# Side-chain swaps in a minibinder against a NYN domain-containing protein

The target is a NYN domain-containing protein from a Gammaproteobacteria bacterium, and its sequence may represent a single domain.

Target sequence: MPGLLSWRSTVVREYRPAGAEVALLIDFPWLVRGVESGVDCEGLFRFAGERGKVVAANAYADWDADDLSGHRAALRGLGVEAVQVPGRSDPKREVCMRMAIDAVDLMWTAPQVGVYVVVAADGRLFPALNALRRGGRKVVGMWPAGRWS

Starting 94-residue binder: EEIDFDIDLSFLSGVDPNLMELDPDKPVAVVYSSRGGRSRIIIFTDPDALFDEDPEPEDYEIFDIPEEAEAEDEAELDFTLSDGREVRVHLRRG

The two are predicted to dock like this:
Amino acid sequence: MPGLLSWRSTVVREYRPAGAEVALLIDFPWLVRGVESGVDCEGLFRFAGERGKVVAANAYADWDADDLSGHRAALRGLGVEAVQVPGRSDPKREVCMRMAIDAVDLMWTAPQVGVYVVVAADGRLFPALNALRRGGRKVVGMWPAGRWS
Amino acid sequence: EEIDFDIDLSFLSGVDPNLMELDPDKPVAVVYSSRGGRSRIIIFTDPDALFDEDPEPEDYEIFDIPEEAEAEDEAELDFTLSDGREVRVHLRRG
Repeated sequence: MPGLLSWRSTVVREYRPAGAEVALLIDFPWLVRGVESGVDCEGLFRFAGERGKVVAANAYADWDADDLSGHRAALRGLGVEAVQVPGRSDPKREVCMRMAIDAVDLMWTAPQVGVYVVVAADGRLFPALNALRRGGRKVVGMWPAGRWS
Repeated sequence: EEIDFDIDLSFLSGVDPNLMELDPDKPVAVVYSSRGGRSRIIIFTDPDALFDEDPEPEDYEIFDIPEEAEAEDEAELDFTLSDGREVRVHLRRG
């Protein structure tokens, strides 16, 4: 038997307890170059802050790339670290690997972080997201359309 | 009894993202998926299946969101899964 959906427009407001500490991890080339991204880093930082105190905020890129390097000043103004990854033949993989390593490292170095807001373009990050969940952390993920059709 | 999620899209503009909510304390995972102005909620009855490249059809259920619900700043969506479990998603756009 297929599942059923009902809905209503009237909204029940819910209170929320004070949030955990939050990490924000951003695949920056996708955010800037992706046709499906409609969110700037300021909006993402605000979104993450609504979930708790943002104690780590990282944007991953090869910052030597001409279309990306100009964003570093705005990131610094927000308190978002511009994390350098190598500009190699598979830059999506380099970003994905560094994000995965940093996410897992934060579970050890910042155990008070209970919420990870992750902007990812590459499904190769999913094992790290599953590790976060299995480690008791909430994950809010955003990635390109079309994965589930 | 009822499994609750809060999906906030208010920070987005003009984009068709996928957004997932993975809560280690909940028995299902929820994905909001939008493409070309059409939106779906995908409920993974096995949350680990979300991470598979080709999840088995029995591990998720797909619900199309009515256009009228998409037009609202806030809507409450009530799902009854095939196994009888109830999921509620509070969807915000404004």

Structures and binding outcomes alike are in silico predictions, with nothing measured.

The starting design pairs with two target strands. Binder strand 2 (P17–L22) runs along target V139–W143, and binder strand 6 along target L4–R8. Binder F11 rests against target V39, L44, F47 and M142, binder F51 meets the target helix bearing F126, L129 and N130, and several hydrophobic binder side chains surround target W148. Each design is compared with its parent, the best design up to that point.

## Strand 2

P17I is predicted to strengthen binding. The proline touches target M142, whereas isoleucine keeps that contact and also reaches target W30. A branched hydrophobic residue suits a β-strand and probably covers this nonpolar patch more fully. Elsewhere, binder R35 gains target A145 and binder V31 loses target W143. This design becomes the parent.

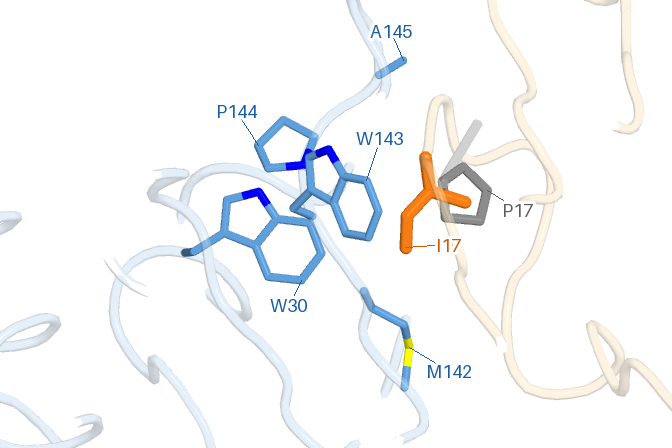
P17I near target W30, M142 and W143, with the old side chain in gray, the new one in orange and target residues in blue. Dashes in these pictures mark polar contacts in a single prediction; a bond that most other predictions lack is treated as absent in the text.

With N18S, predicted binding is about the same. Serine retains the backbone hydrogen bond and packing with target W143, gives up a hydrogen bond to the target P144 backbone, and touches target W148. The strand pairing evidently does not need asparagine. The parent is retained.

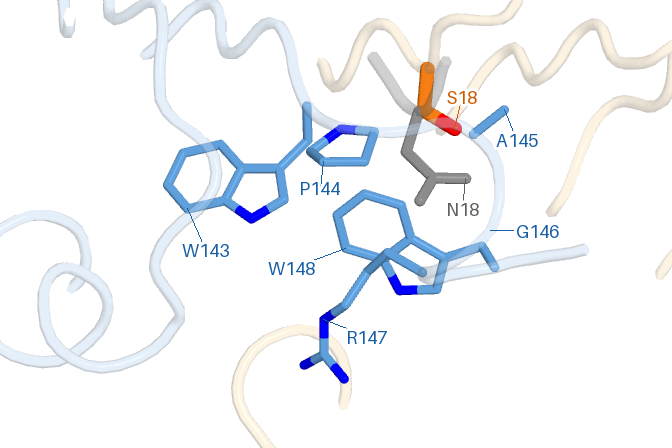
N18S beside target W143, P144 and W148.

E21Q ranks level with the parent. In the parent, E21 forms a salt bridge with target R51 and lies against target V140, while neutral glutamine only grazes target V139 and V140. Binder R92 also loses its salt bridge to target E50. These charge pairs seem to add little, and the swap is dropped.

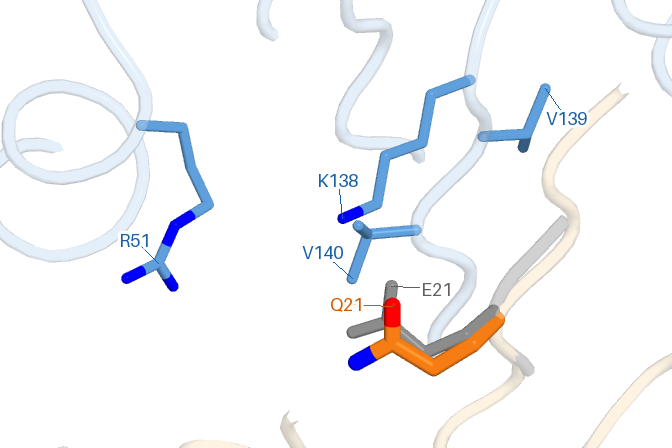
E21Q with target R51, K138, V139 and V140.

## Around target W148 and R133

R40L leaves predicted binding essentially unchanged. The arginine, on strand 4, only brushes target W148, and leucine makes no lasting target contact, so its hydrophobic surface finds no partner. R40 stays.

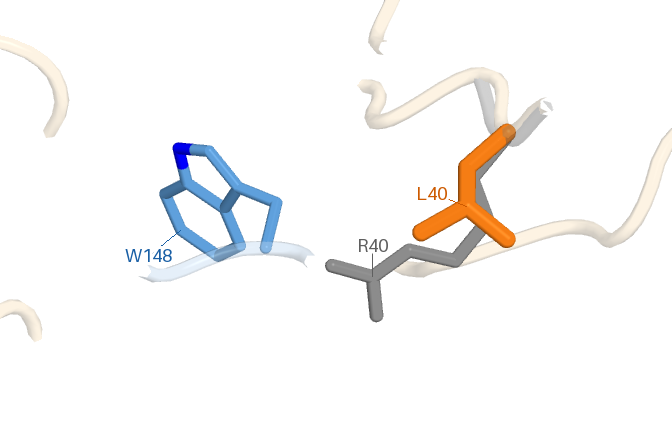
R40L near target W148.

D48R also ranks about even with the parent. The loop aspartate forms salt bridges with target R133 and R134, whereas arginine has only marginal contact with R133. Reversing the charge might be expected to cost something, but solvent may screen these pairs, or new contacts (binder M20 with target V139, binder R35 with target S149) may compensate. D48 stays.

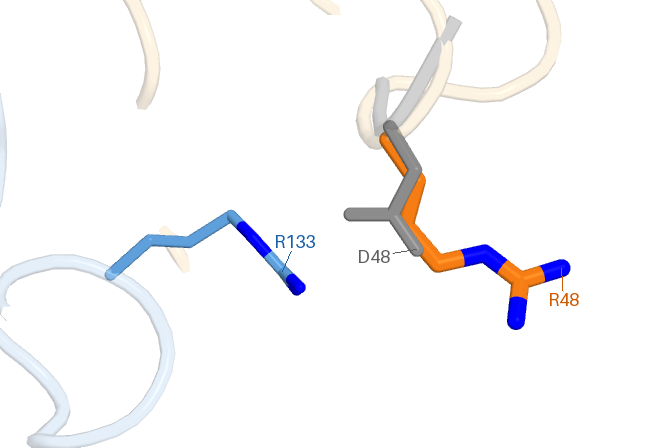
D48R near target R133, with the old binder laid onto the new pose.

For D52N, the predicted effect on binding is negligible. The loop aspartate has no stable target contact in the parent, and asparagine gains a backbone hydrogen bond to target R147. That bond brings no evident benefit, and the swap is not kept.

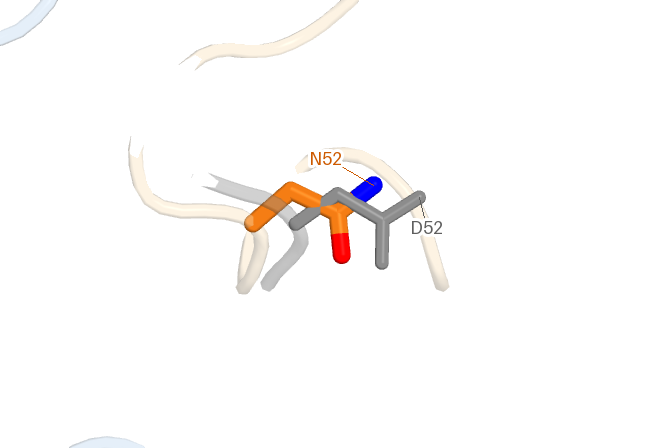
D52N, with no target residue close enough to be drawn.

Y60R performs much like the parent in silico. Neither side chain at this strand 5 position holds a persistent contact with the target, which probably explains why an aromatic ring can be exchanged for a positive charge. The parent is unchanged.

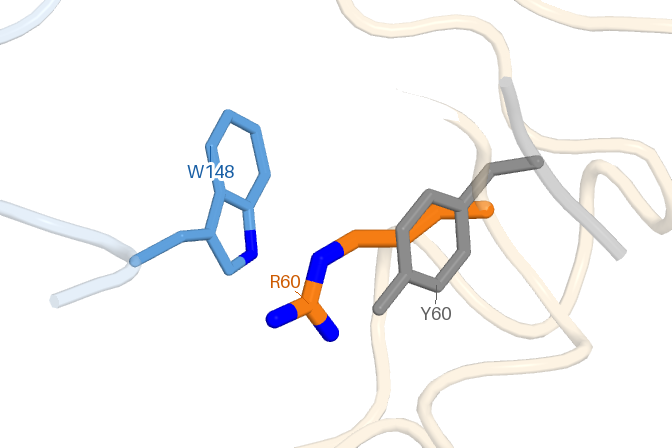
Y60R with target W148.

L22Y outperforms the parent in silico. At the end of strand 2, leucine lies against target R133 and V139. Tyrosine keeps the R133 contact and the backbone hydrogen bond to V139, but not the packing on V139. Its flat ring may suit the arginine better, although changes elsewhere could matter as much: binder D48 settles against R133, the binder F51 backbone bonds to target N130, and binder R40 bonds to the target W148 backbone. The new parent carries P17I and L22Y.

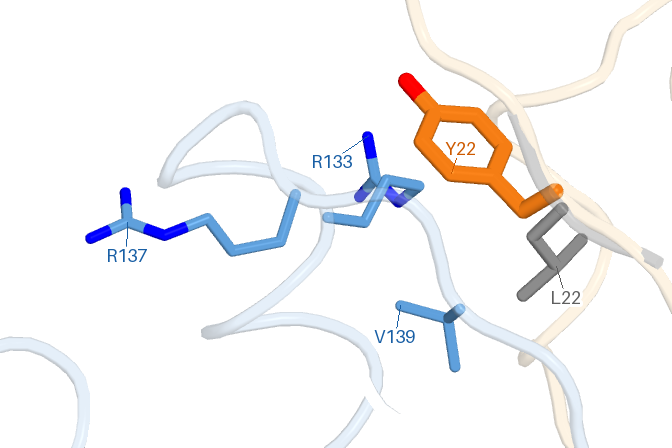
L22Y among target R133, R137 and V139.

## Strand 2 and the neighboring loops

N18S, L19I and F51L together are predicted to weaken binding. S18 preserves the pairing with target W143. L19 lies against target F47, V140 and M142, which isoleucine only skims. At binder position 51, leucine still meets target F126 and L129, but loses the phenylalanine's reach to target V139 and the backbone bond to target N130. Either hydrophobic swap could be responsible, and this design cannot separate them. None of the three is adopted here.

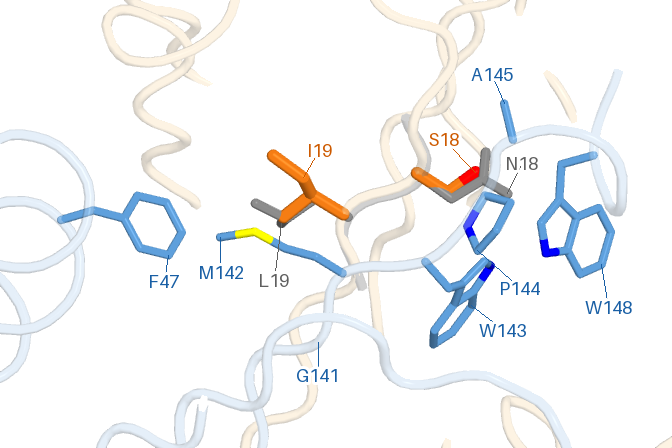
N18S and L19I near target F47, M142, W143 and W148.

F51I alone ranks worse. Phenylalanine spans target F126, L129 and V139, whereas isoleucine touches only target F126 and N130, and the backbone bond to N130 disappears. Both aliphatic replacements thus fail to reach V139, suggesting that this hydrophobic site favors the longer aromatic side chain. F51 is retained.

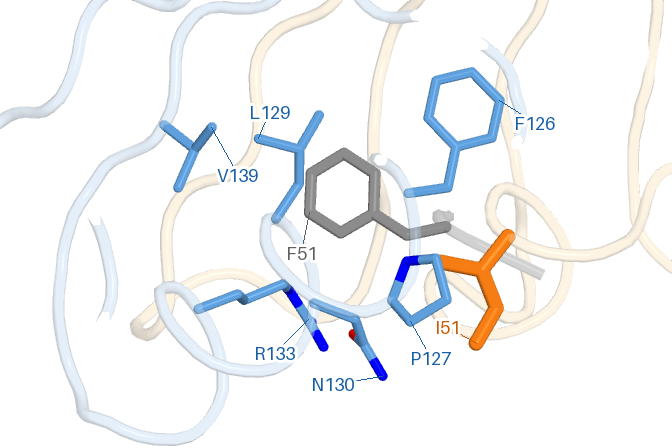
F51I against target F126, L129, N130 and V139.

Predicted binding is far weaker with P24N, S33E and P55F. P24 fits against the target's G136–K138 turn, which asparagine scarcely touches. The other positions, previously in faint contact with target W148, gain interactions: E33 bonds to the target G146 backbone and F55 lies on W148. However, binder F51 loses target V139 and its bond to N130. Losing the rigid proline is a plausible cause, though no swap is isolated. The design is discarded.

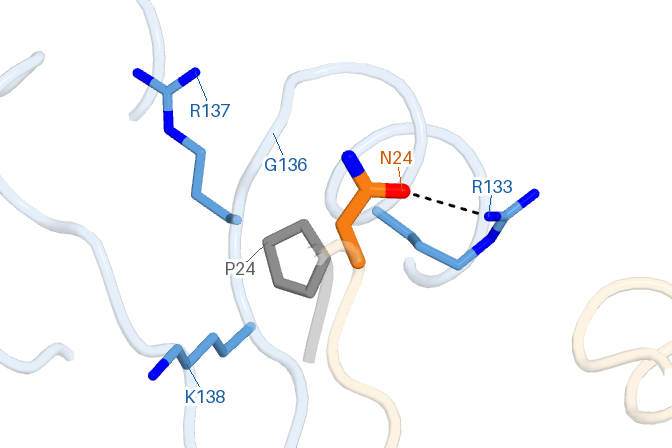
P24N beside target R133, G136, R137 and K138.

The combination of N18F, I42V and P47L underperforms by a wide margin in silico. F18 lies across target V139–G141 and W148, and its backbone pairs with target G141 instead of W143, while binder Y22 loses its pairing with target V139. This suggests that the bulky ring pushes strand 2 out of register. The shorter V42 also loses the isoleucine's contact with W148, while L47 meets target R133 more closely than proline does. The individual contributions are unresolved, and the parent stands.

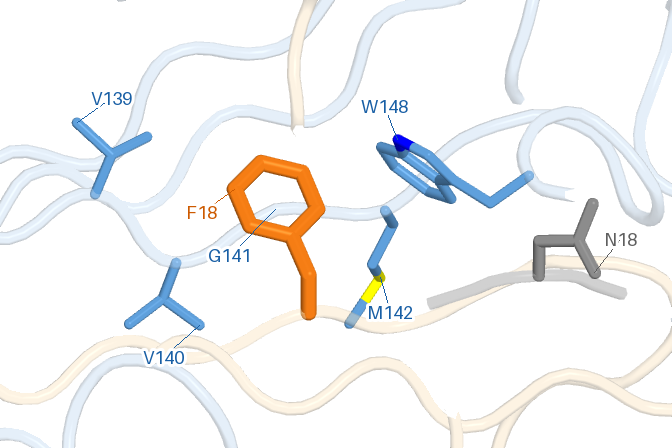
N18F near target V139–M142 and W148, with the old binder laid onto the new pose.

## The outer strands and the approach to strand 2

R40S, D78S and R92N jointly make little difference to predicted binding. R40 loses its hydrogen bond to the target W148 backbone, D78 its pairing with target S6 and salt bridge to target R8, and R92 its salt bridge to target E50. None of the replacements holds a stable target contact, so these polar interactions appear dispensable. The swaps are not carried forward.

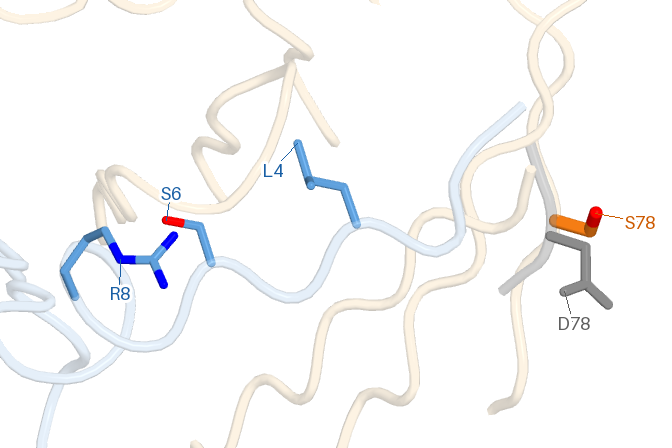
D78S near target L4, S6 and R8.

V15A, N18S and L19I together are predicted to strengthen binding. V15 touches target V35, whereas A15 forms a backbone hydrogen bond to target S37, as does binder S13. S18 maintains the pairing with target W143, and I19 keeps only F47 of the leucine's packing partners. The smaller alanine may let the loop settle against the target, although V15A is never tested alone. Since N18S and L19I also occur in the design with F51L that ranks worse, F51L becomes the likelier cause of that loss. All three swaps enter the parent.

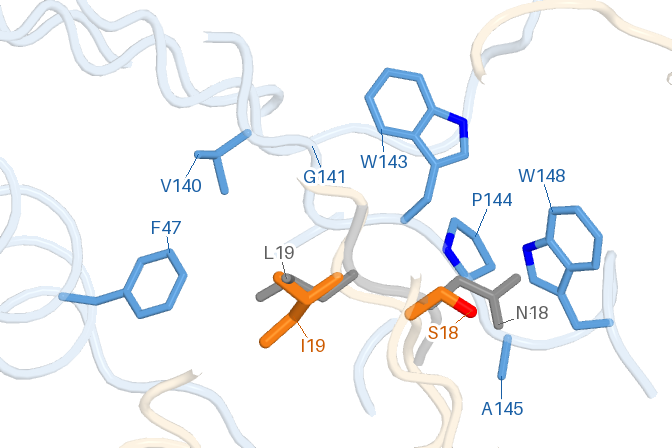
N18S and L19I near target F47, V140, W143 and W148.

With F11I, predicted binding holds about steady. Isoleucine meets the same target residues as phenylalanine: V39, G43, L44, F47 and M142. This site therefore seems to accept a branched aliphatic side chain as readily as a ring. The parent keeps F11.

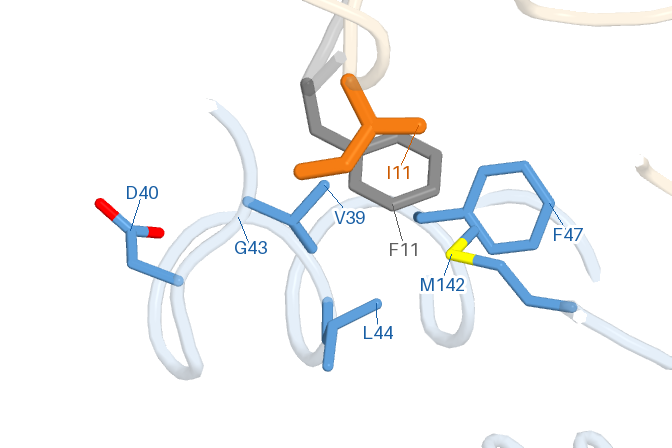
F11I against target V39, G43, L44, F47 and M142.

## The complete interface

The best design carries V15A, P17I, N18S, L19I and L22Y. Its predicted binding is far stronger than that of the starting design, and its interface is modelled with confidence.

Final sequence: EEIDFDIDLSFLSGADISIMEYDPDKPVAVVYSSRGGRSRIIIFTDPDALFDEDPEPEDYEIFDIPEEAEAEDEAELDFTLSDGREVRVHLRRG

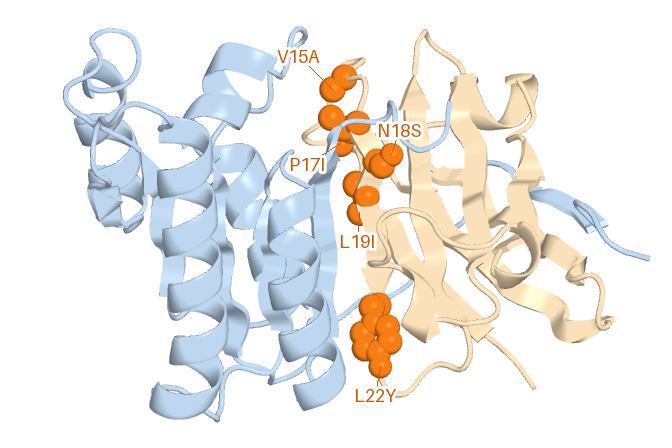
The final complex, with the target in pale blue, the binder in pale orange and side chains that differ from the start as orange spheres.

The predictions favor a binder strand held in register with target V139–W143 through the backbones of binder positions 18, 20 and 22. They favor isoleucine over proline at 17, beside target M142, and tyrosine over leucine at 22, against target R133. Position 18 accepts a small polar residue, either asparagine or serine, and alanine at 15 is favored in combination with S18 and I19.

On either side of this strand, the predictions support hydrophobic anchors: phenylalanine at binder position 51 for target F126, L129 and V139, and phenylalanine or isoleucine at 11 for the patch around target F47. The best design also keeps P24 at the target's G136–K138 turn, I42 and F44 against target W148, and strand 6 paired with the target's N-terminal strand.

The changes to avoid are smaller aliphatic residues at binder position 51 and, less certainly because they occur only in combinations, a bulky ring at 18 or the loss of proline at 24. The charges tested at 21, 40, 48, 52, 60, 78 and 92 have little predicted effect, so this target appears to reward strand pairing and side-chain fit more than salt bridges.